# Side-chain requirements of a nanobody against a DUF6894 domain

A surface rich in carboxylates, yet interrupted by nonpolar side chains, poses a chemical problem: a binder must cover the nonpolar parts without burying charges that lack a partner. The DUF6894 domain-containing protein of Mesorhizobium alhagi presented such a site, assembled from helix, strand and loop residues. All structures and binding outcomes described here were computed, and none was measured.

Target sequence: MGQRRFGAMAKYYFDVRDNDVVYPDEDGMEQSSLANVRAEAIQTLAEYVRSTLRDETRHTLRVDVHDEDSRPVLHAVMVFEVEISGPAASGYSQ

Starting nanobody: QVQLVESGGGLVQAGGSLRLSCAASGSVSGIFLEGWYRQAPGKQRELVAAINLRGDIDYADSVKGRFTLSRDNAKNTVYLQMNSLKPEDTAVYYCNVRKRRDYWGQGTQVTVSS

Predicted structure:
Amino acid sequence: MGQRRFGAMAKYYFDVRDNDVVYPDEDGMEQSSLANVRAEAIQTLAEYVRSTLRDETRHTLRVDVHDEDSRPVLHAVMVFEVEISGPAASGYSQ
Amino acid sequence: QVQLVESGGGLVQAGGSLRLSCAASGSVSGIFLEGWYRQAPGKQRELVAAINLRGDIDYADSVKGRFTLSRDNAKNTVYLQMNSLKPEDTAVYYCNVRKRRDYWGQGTQVTVSS
């Protein structure tokens, strides 16, 4: 039975999917715990939205995290949509 | 980690031009946003120009029509062409890359004399 170093860093890859478009993470990032991996996945989605989305189209966003052996670790999903309300949204503009 | 190397700053007379470069290295796949911010003494850092992963480019109103952001994907380098420079453009210009966090260059000084 092998010894594992407590708090050891491991490398994880954070692939982003925006609807049908996939942005692979070819570099990865070292993390010391699963909690940190989860926080990084959440950060990835939040930063993607803030940096990239400019339209009112519905986006189903997903980050898939895998390790160096390509084994799945976790994923996170977010639906993003901007909806305009009121008279302008009822389809007639003056 | 992402390392950023800025170049191209300097002293120029009003009406002149400069071209800033920012070369990114390290973990450069899947960059969400990249571009330039600037900070004049006693002021907050402000966006100058940025391009996102989808190719949308945002410019500060004060630089529209005078500055042009471009990207060479093969070199992982963004350029800021600054034309018709004004004394008000005097600032430290910072390269910024956002992947999951912001990474910043050390800054390059641009000084526009009247």
């Amino acid at each position: 039975m092998g010894q594992r170093r407590f708090g050891a860093m491991a490398k994880y890859y954070f692939d982003v999917r925006d609807n049908d478009v996939v942005y692979p993470d070819e570099d990865g990032m070292e993390q010391s715990s699963l909690a940190n991996v989860r926080a990084e996945a959440i950060q990835t989605l939040a930063e993607y939205v803030r940096s990239t989305l400019r339209d009112e189209t519905r986006h189903t966003l997903r980050v898939d995290v895998h390790d160096e052996d390509s084994r799945p670790v976790l994923h996170a999903v977010m639906v993003f949509e901007v909806e305009i309300s009121g008279p302008a949204a009822s389809g007639y503009s003056q | 980690q992402v390392q950023l190397v800025e170049s191209g700053g300097g002293l120029v007379q009003a009406g002149g031009s400069l071209r800033l470069s920012c070369a990114a290295s390290g973990s450069v796949s899947g960059i969400f946003l990249e571009g330039w911010y600037r900070q004049a003494p006693g002021k907050q850092r402000e966006l100058v120009a940025a391009i996102n992963l989808r190719g949308d480019i945002d410019y500060a109103d004060s630089v529209k029509g005078r500055f042009t952001l471009s990207r060479d994907n093969a070199k992982n380098t963004v350029y800021l062409q600054m034309n018709s420079l004004k004394p008000e453009d005097t600032a430290v210009y910072y390269c910024n890359v956002r992947k999951r966090r912001d990474y910043w260059g050390q800054g390059t000084q641009v000084t526009v004399s009247s």

Residues were numbered sequentially along each chain, not by an antibody scheme. In the starting model, the binder's CDR1 ran alongside the target's Glu26 and Asp27, CDR2 lay near Tyr23 and Thr52, and CDR3 faced the helix bearing Glu40 and Glu47. Each variant carried one or two binder mutations and was compared with the parent sequence, the best design up to that point.

## 1. L33R

The CDR1 mutation L33R ranked better and entered the parent sequence. Arginine packed against the target's Ser51 as leucine had, while the binder's Arg98 lost its salt bridge to Glu47 and hydrogen bond to Ser51. These contacts did not explain the gain, although added positive charge may have suited the acidic site.

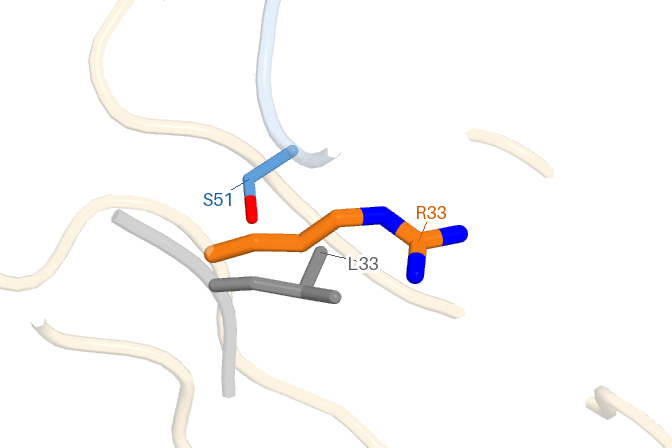
L33R beside the target's Ser51, with the old side chain in gray, the new one in orange and target residues in blue. Only one of the repeated predictions is pictured each time, with dashes for its possible hydrogen bonds; the discussion ignores those that don't recur across predictions.

## 2. R98E

R98E, in CDR3, was predicted to be harmless but no improvement, and was not kept. Arginine had rested against the target's like-charged Arg50, whereas glutamate formed a salt bridge with it and a hydrogen bond to Ser51. The cost of desolvating a carboxylate may have offset the better pairing.

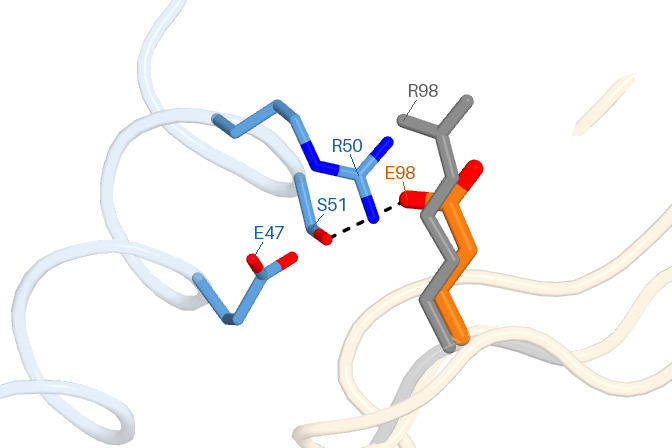
R98E with the target's Glu47, Arg50 and Ser51.

## 3. F32I

With F32I in CDR1, the variant ranked far worse and was discarded. Phenylalanine had packed against the target's Val16, Thr44, Glu47 and Tyr48, but isoleucine yielded no reliable complex. A smaller, branched side chain probably could not replace a flat ring spanning strand and helix.

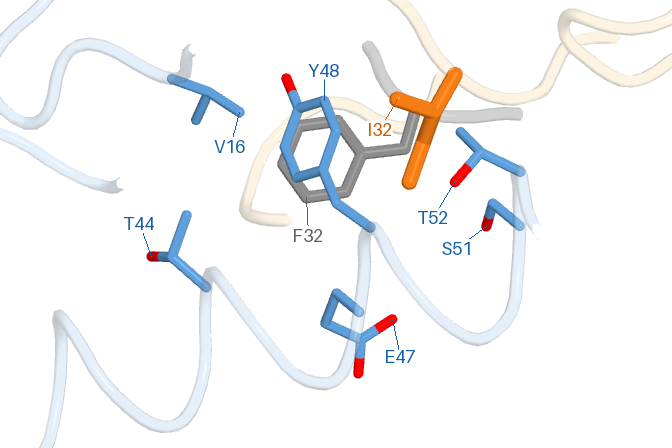
F32I among the target's Val16, Thr44, Glu47 and Tyr48.

## 4. L53F and R54K

Together, the CDR2 mutations L53F and R54K were expected to reduce affinity, so the parent sequence stood. Phenylalanine extended leucine's contact with the target's Tyr23 to Tyr48 and Thr52, and lysine traded arginine's packing on Thr52 for a salt bridge to Asp18. However, the binder's Ser29 and Asn52 each lost a hydrogen bond to the target backbone, suggesting that the loops had shifted.

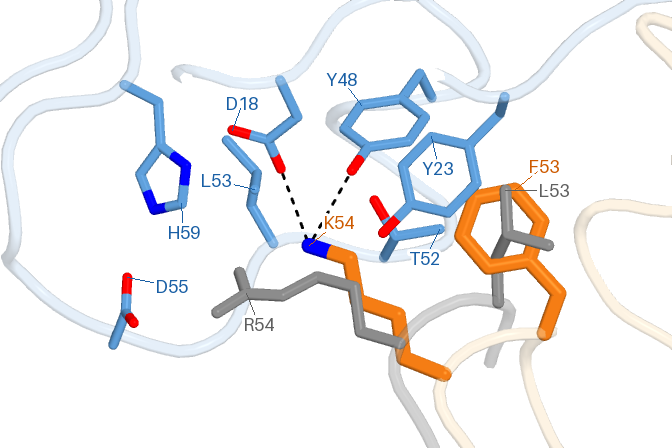
L53F and R54K near the target's Asp18, Tyr23, Tyr48 and Thr52.

## 5. R54G and D58E

R54G and D58E, both in CDR2, were predicted to be very harmful and were dropped. The binder's Arg54 had packed on the target's Thr52, and its Asp58 had paired with the target's Arg54. The variant could not be placed with confidence. Lost packing, a looser loop or an overlong acidic side chain could each have been responsible.

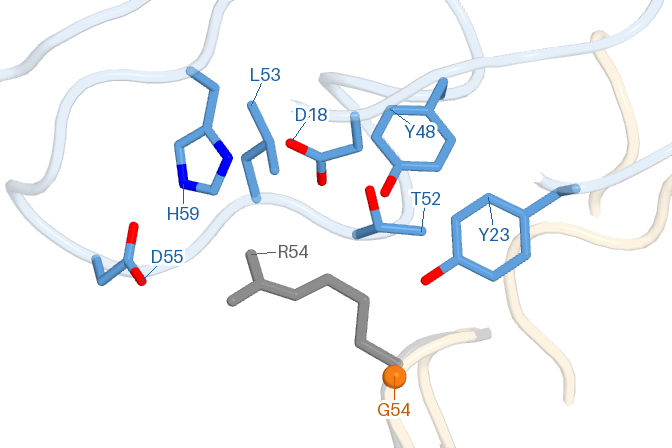
R54G near the target's Asp18, Thr52 and Asp55, with the variant laid onto the earlier design's pose.

## 6. L53I

L53I, in CDR2, was expected to enhance affinity and was carried forward. Both isomers packed against the target's Tyr23, and the binder's Ser29 gained a hydrogen bond to the backbone of Pro24. Branching closer to the main chain may have seated the loops more favorably without adding bulk.

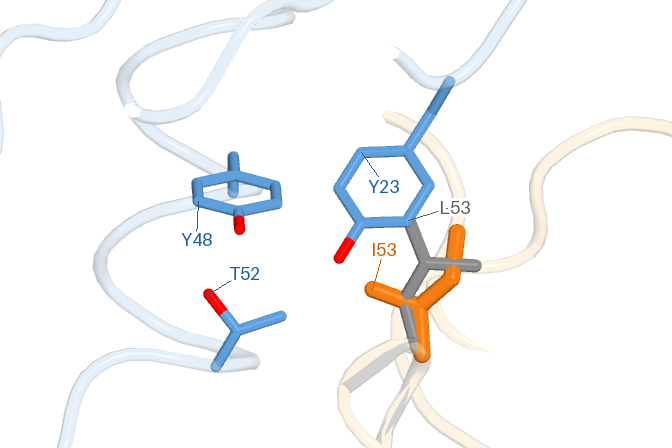
L53I with the target's Tyr23, Tyr48 and Thr52.

## 7. D58Y and R100T

The variant combining D58Y in CDR2 with R100T in CDR3 ranked far worse and was rejected. Aspartate had formed a salt bridge with the target's Arg54, while arginine had paired with Glu40, packed on Thr44 and hydrogen-bonded through its backbone to Gln43. No dependable binding mode emerged, plausibly because two ion pairs were removed at once.

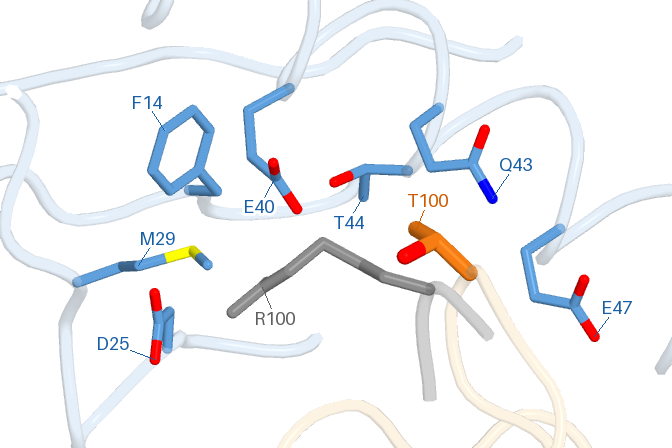
R100T near the target's Glu40, Gln43 and Thr44, with the variant laid onto the earlier design's pose.

## 8. F32K

For F32K, in CDR1, the prediction was a large loss of affinity, and phenylalanine was retained. Its contacts with the target's Val16, Thr44, Glu47 and Tyr48 gave way to an uncertain pose, although lysine might in principle have paired with Glu47. As with isoleucine, the missing aromatic surface was the likely cause.

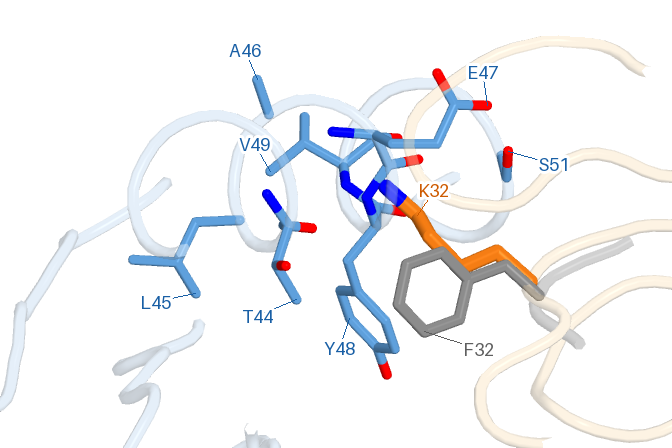
F32K beside the target's Thr44, Glu47 and Tyr48, with the variant laid onto the earlier design's pose.

## 9. R98Y and R101Y

The CDR3 pair R98Y and R101Y ranked worse and was not adopted. The binder's Tyr98 left the target's Arg50 to pack against and hydrogen-bond with Glu47, while Tyr101 lost even arginine's marginal contact with Gln43 and Glu47. Contacts were reshuffled elsewhere, and the binder's Phe32 parted from Val16. Removing two positive charges beside an acidic helix may also have been costly.

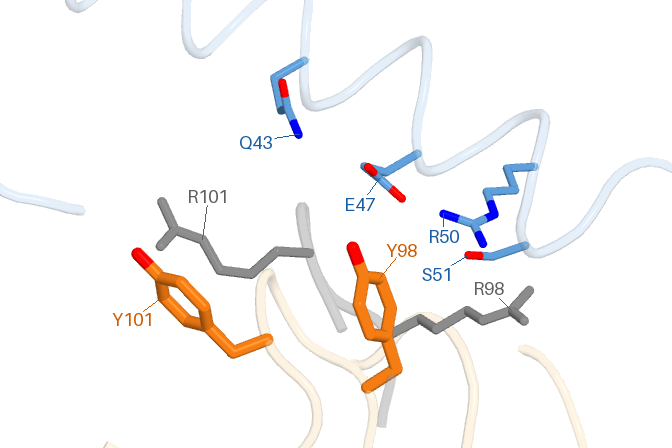
R98Y and R101Y with the target's Gln43, Glu47, Arg50 and Ser51.

## 10. V28T

V28T, in CDR1, left the ranking essentially unchanged, and valine stayed. Both residues hydrogen-bonded to the target's Asp27 through their backbone, which probably made the new hydroxyl irrelevant.

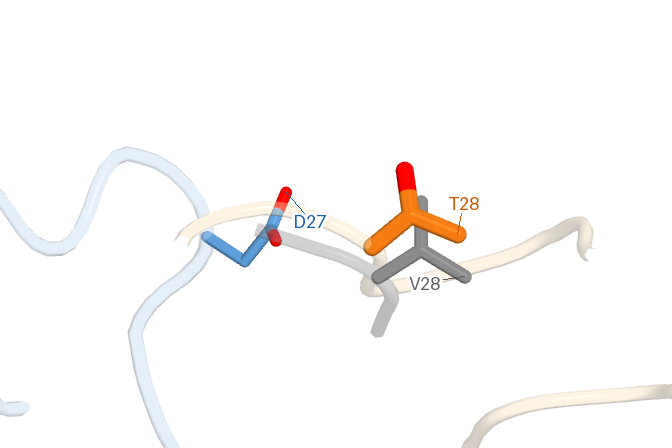
V28T beside the target's Asp27.

## 11. S29G and D102Y

S29G in CDR1 and D102Y in CDR3 were jointly predicted to be harmful, and neither was kept. Serine had hydrogen-bonded with the target's Pro24, Glu26 and Asp27, whereas glycine only grazed Asp27. Tyrosine replaced aspartate's salt bridge to the target's Arg50 with a hydrogen bond, and packed on Glu47. Either loss of polar contacts could have mattered, and the binder's Phe32 again left Val16.

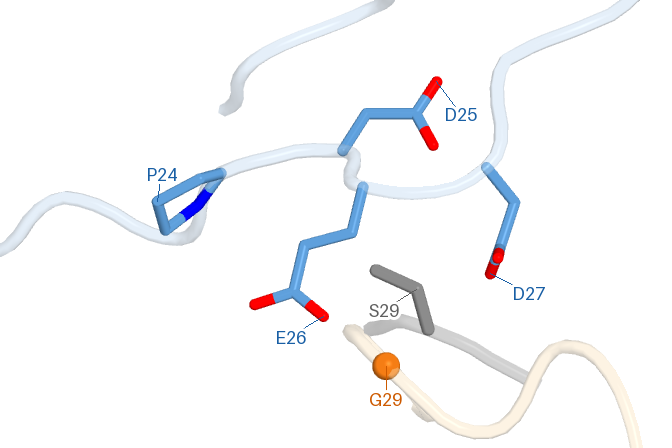
S29G along the target's loop from Pro24 to Asp27.

## 12. R33H and N52I

Combining R33H in CDR1 with N52I in CDR2 was expected to reduce affinity sharply, and the parent sequence was retained. Histidine kept arginine's packing on the target's Ser51, added a backbone-directed hydrogen bond there and relieved a like-charge approach to the target's Arg54. Isoleucine packed on the target's Thr52 and Arg54 but lost asparagine's hydrogen bond to the Thr52 backbone. An unsatisfied backbone group was one possible cause, though the two mutations were not separated.

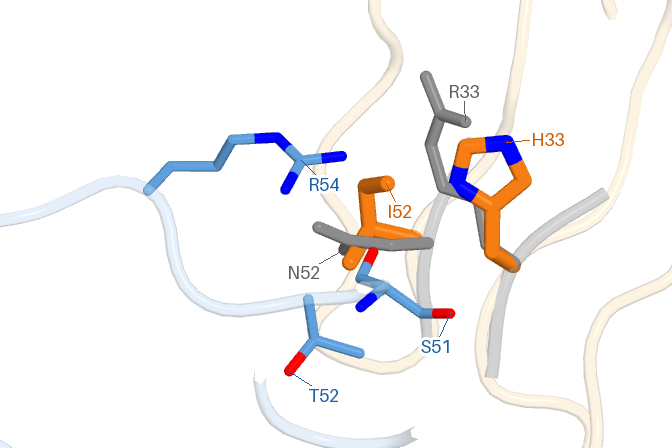
R33H and N52I with the target's Ser51, Thr52 and Arg54.

## 13. G30L and K99G

G30L in CDR1 with K99G in CDR3 ranked better, and this variant became the parent sequence. Leucine packed on the target's Tyr23 and Asp25, where glycine had made no stable contact. The binder's Ser29 exchanged its Pro24 hydrogen bond for bonds to Asp25 and Asp27, and its Ile53 reached Tyr48. These gains apparently outweighed the lost salt bridges from the binder's Lys99 to Asp27 and from its Asp102 to Arg50, but neither mutation could be credited alone.

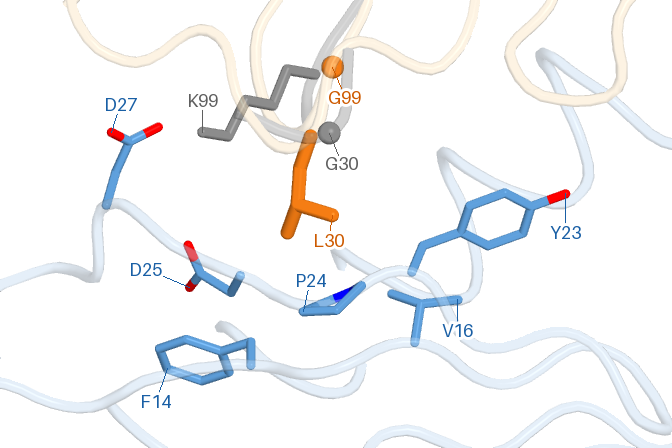
G30L and K99G near the target's Tyr23, Asp25 and Asp27.

## 14. R54K

On its own, R54K in CDR2 was predicted to be neutral and was not carried forward. Arginine had packed on the target's Thr52 and Leu53 and paired with Asp55, whereas lysine paired with Asp18. One ion pair seemingly substituted for another. This hinted that L53F had been the liability in variant 4, although the parent sequence had since changed.

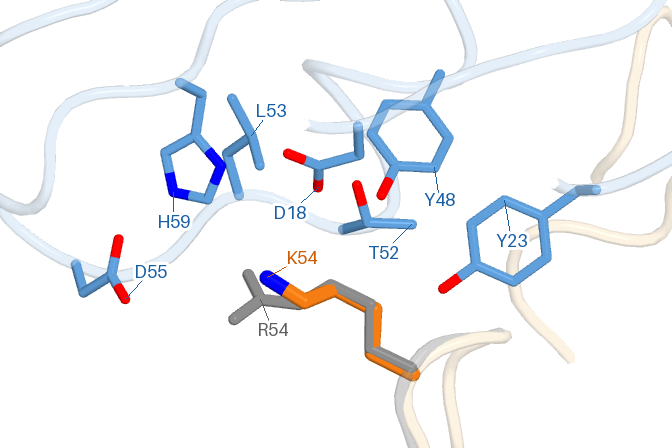
R54K with the target's Asp18, Thr52, Leu53 and Asp55.

## 15. S29T and I53F

S29T in CDR1 plus I53F in CDR2 ranked far worse, and both were discarded. Threonine preserved serine's hydrogen bonds to the target's Glu26 and Asp27 but not to Asp25. Phenylalanine touched Tyr23 and Tyr48 as isoleucine had, yet the binder's Leu30 lost its hold on Tyr23. Crowding around that tyrosine was a plausible, though unisolated, explanation.

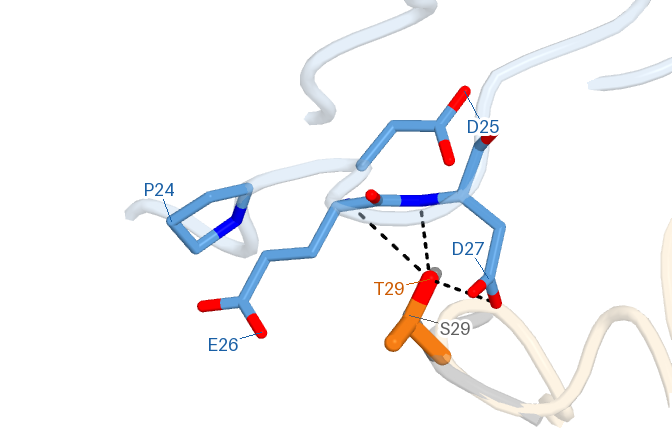
S29T with the target's Asp25, Glu26 and Asp27.

## 16. L30I

The CDR1 mutation L30I was predicted to be very harmful, so leucine remained. Isoleucine still touched the target's Asp25 but packed on Pro24 instead of Tyr23. The binder's Ser27 and Val28 lost their contacts with Asp27, and its Ser29 lost a hydrogen bond to Glu26. Branching near the backbone had probably displaced the loop.

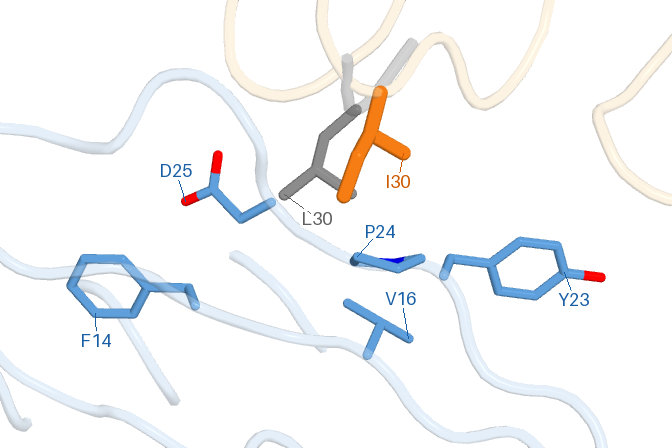
L30I with the target's Tyr23, Pro24 and Asp25.

## What the predictions favored

The best design was variant 13, carrying G30L, L33R, L53I and K99G. It ranked far better than the starting nanobody, and its interface was modelled with confidence.

Final sequence: QVQLVESGGGLVQAGGSLRLSCAASGSVSLIFREGWYRQAPGKQRELVAAINIRGDIDYADSVKGRFTLSRDNAKNTVYLQMNSLKPEDTAVYYCNVRGRRDYWGQGTQVTVSS

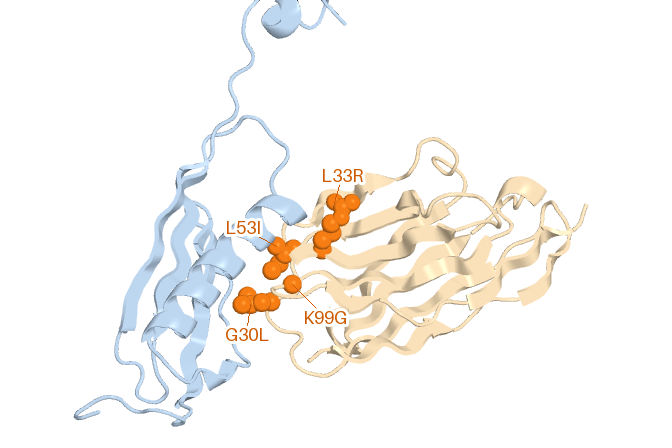
The final complex, with the target in pale blue, the binder in pale orange and the side chains that differ from the start as orange spheres.

The predictions favored a precisely shaped nonpolar center. The binder's Phe32 bridged the target's Val16 and Tyr48, while its Leu30 and Ile53 shared Tyr23. These two aliphatic positions preferred opposite isomers, so shape appeared to matter beyond hydrophobicity.

Around this center, the models favored small polar binder residues, Ser29 and Asn52, that hydrogen-bonded to the target backbone. The binder's Arg100 and Arg101 faced the target's Glu40, and its Asp58 met the target's Arg54, although all five positions were varied only in paired mutations. Arginine was preferred to leucine at binder position 33, either basic residue served at 54, and positions 28 and 98 tolerated their single substitutions.

The predictions argued against removing the ring at binder position 32, placing isoleucine at 30 and, less certainly, placing phenylalanine at 53. They also disfavored gaining a salt bridge or extra packing at the expense of hydrogen bonds to the target backbone.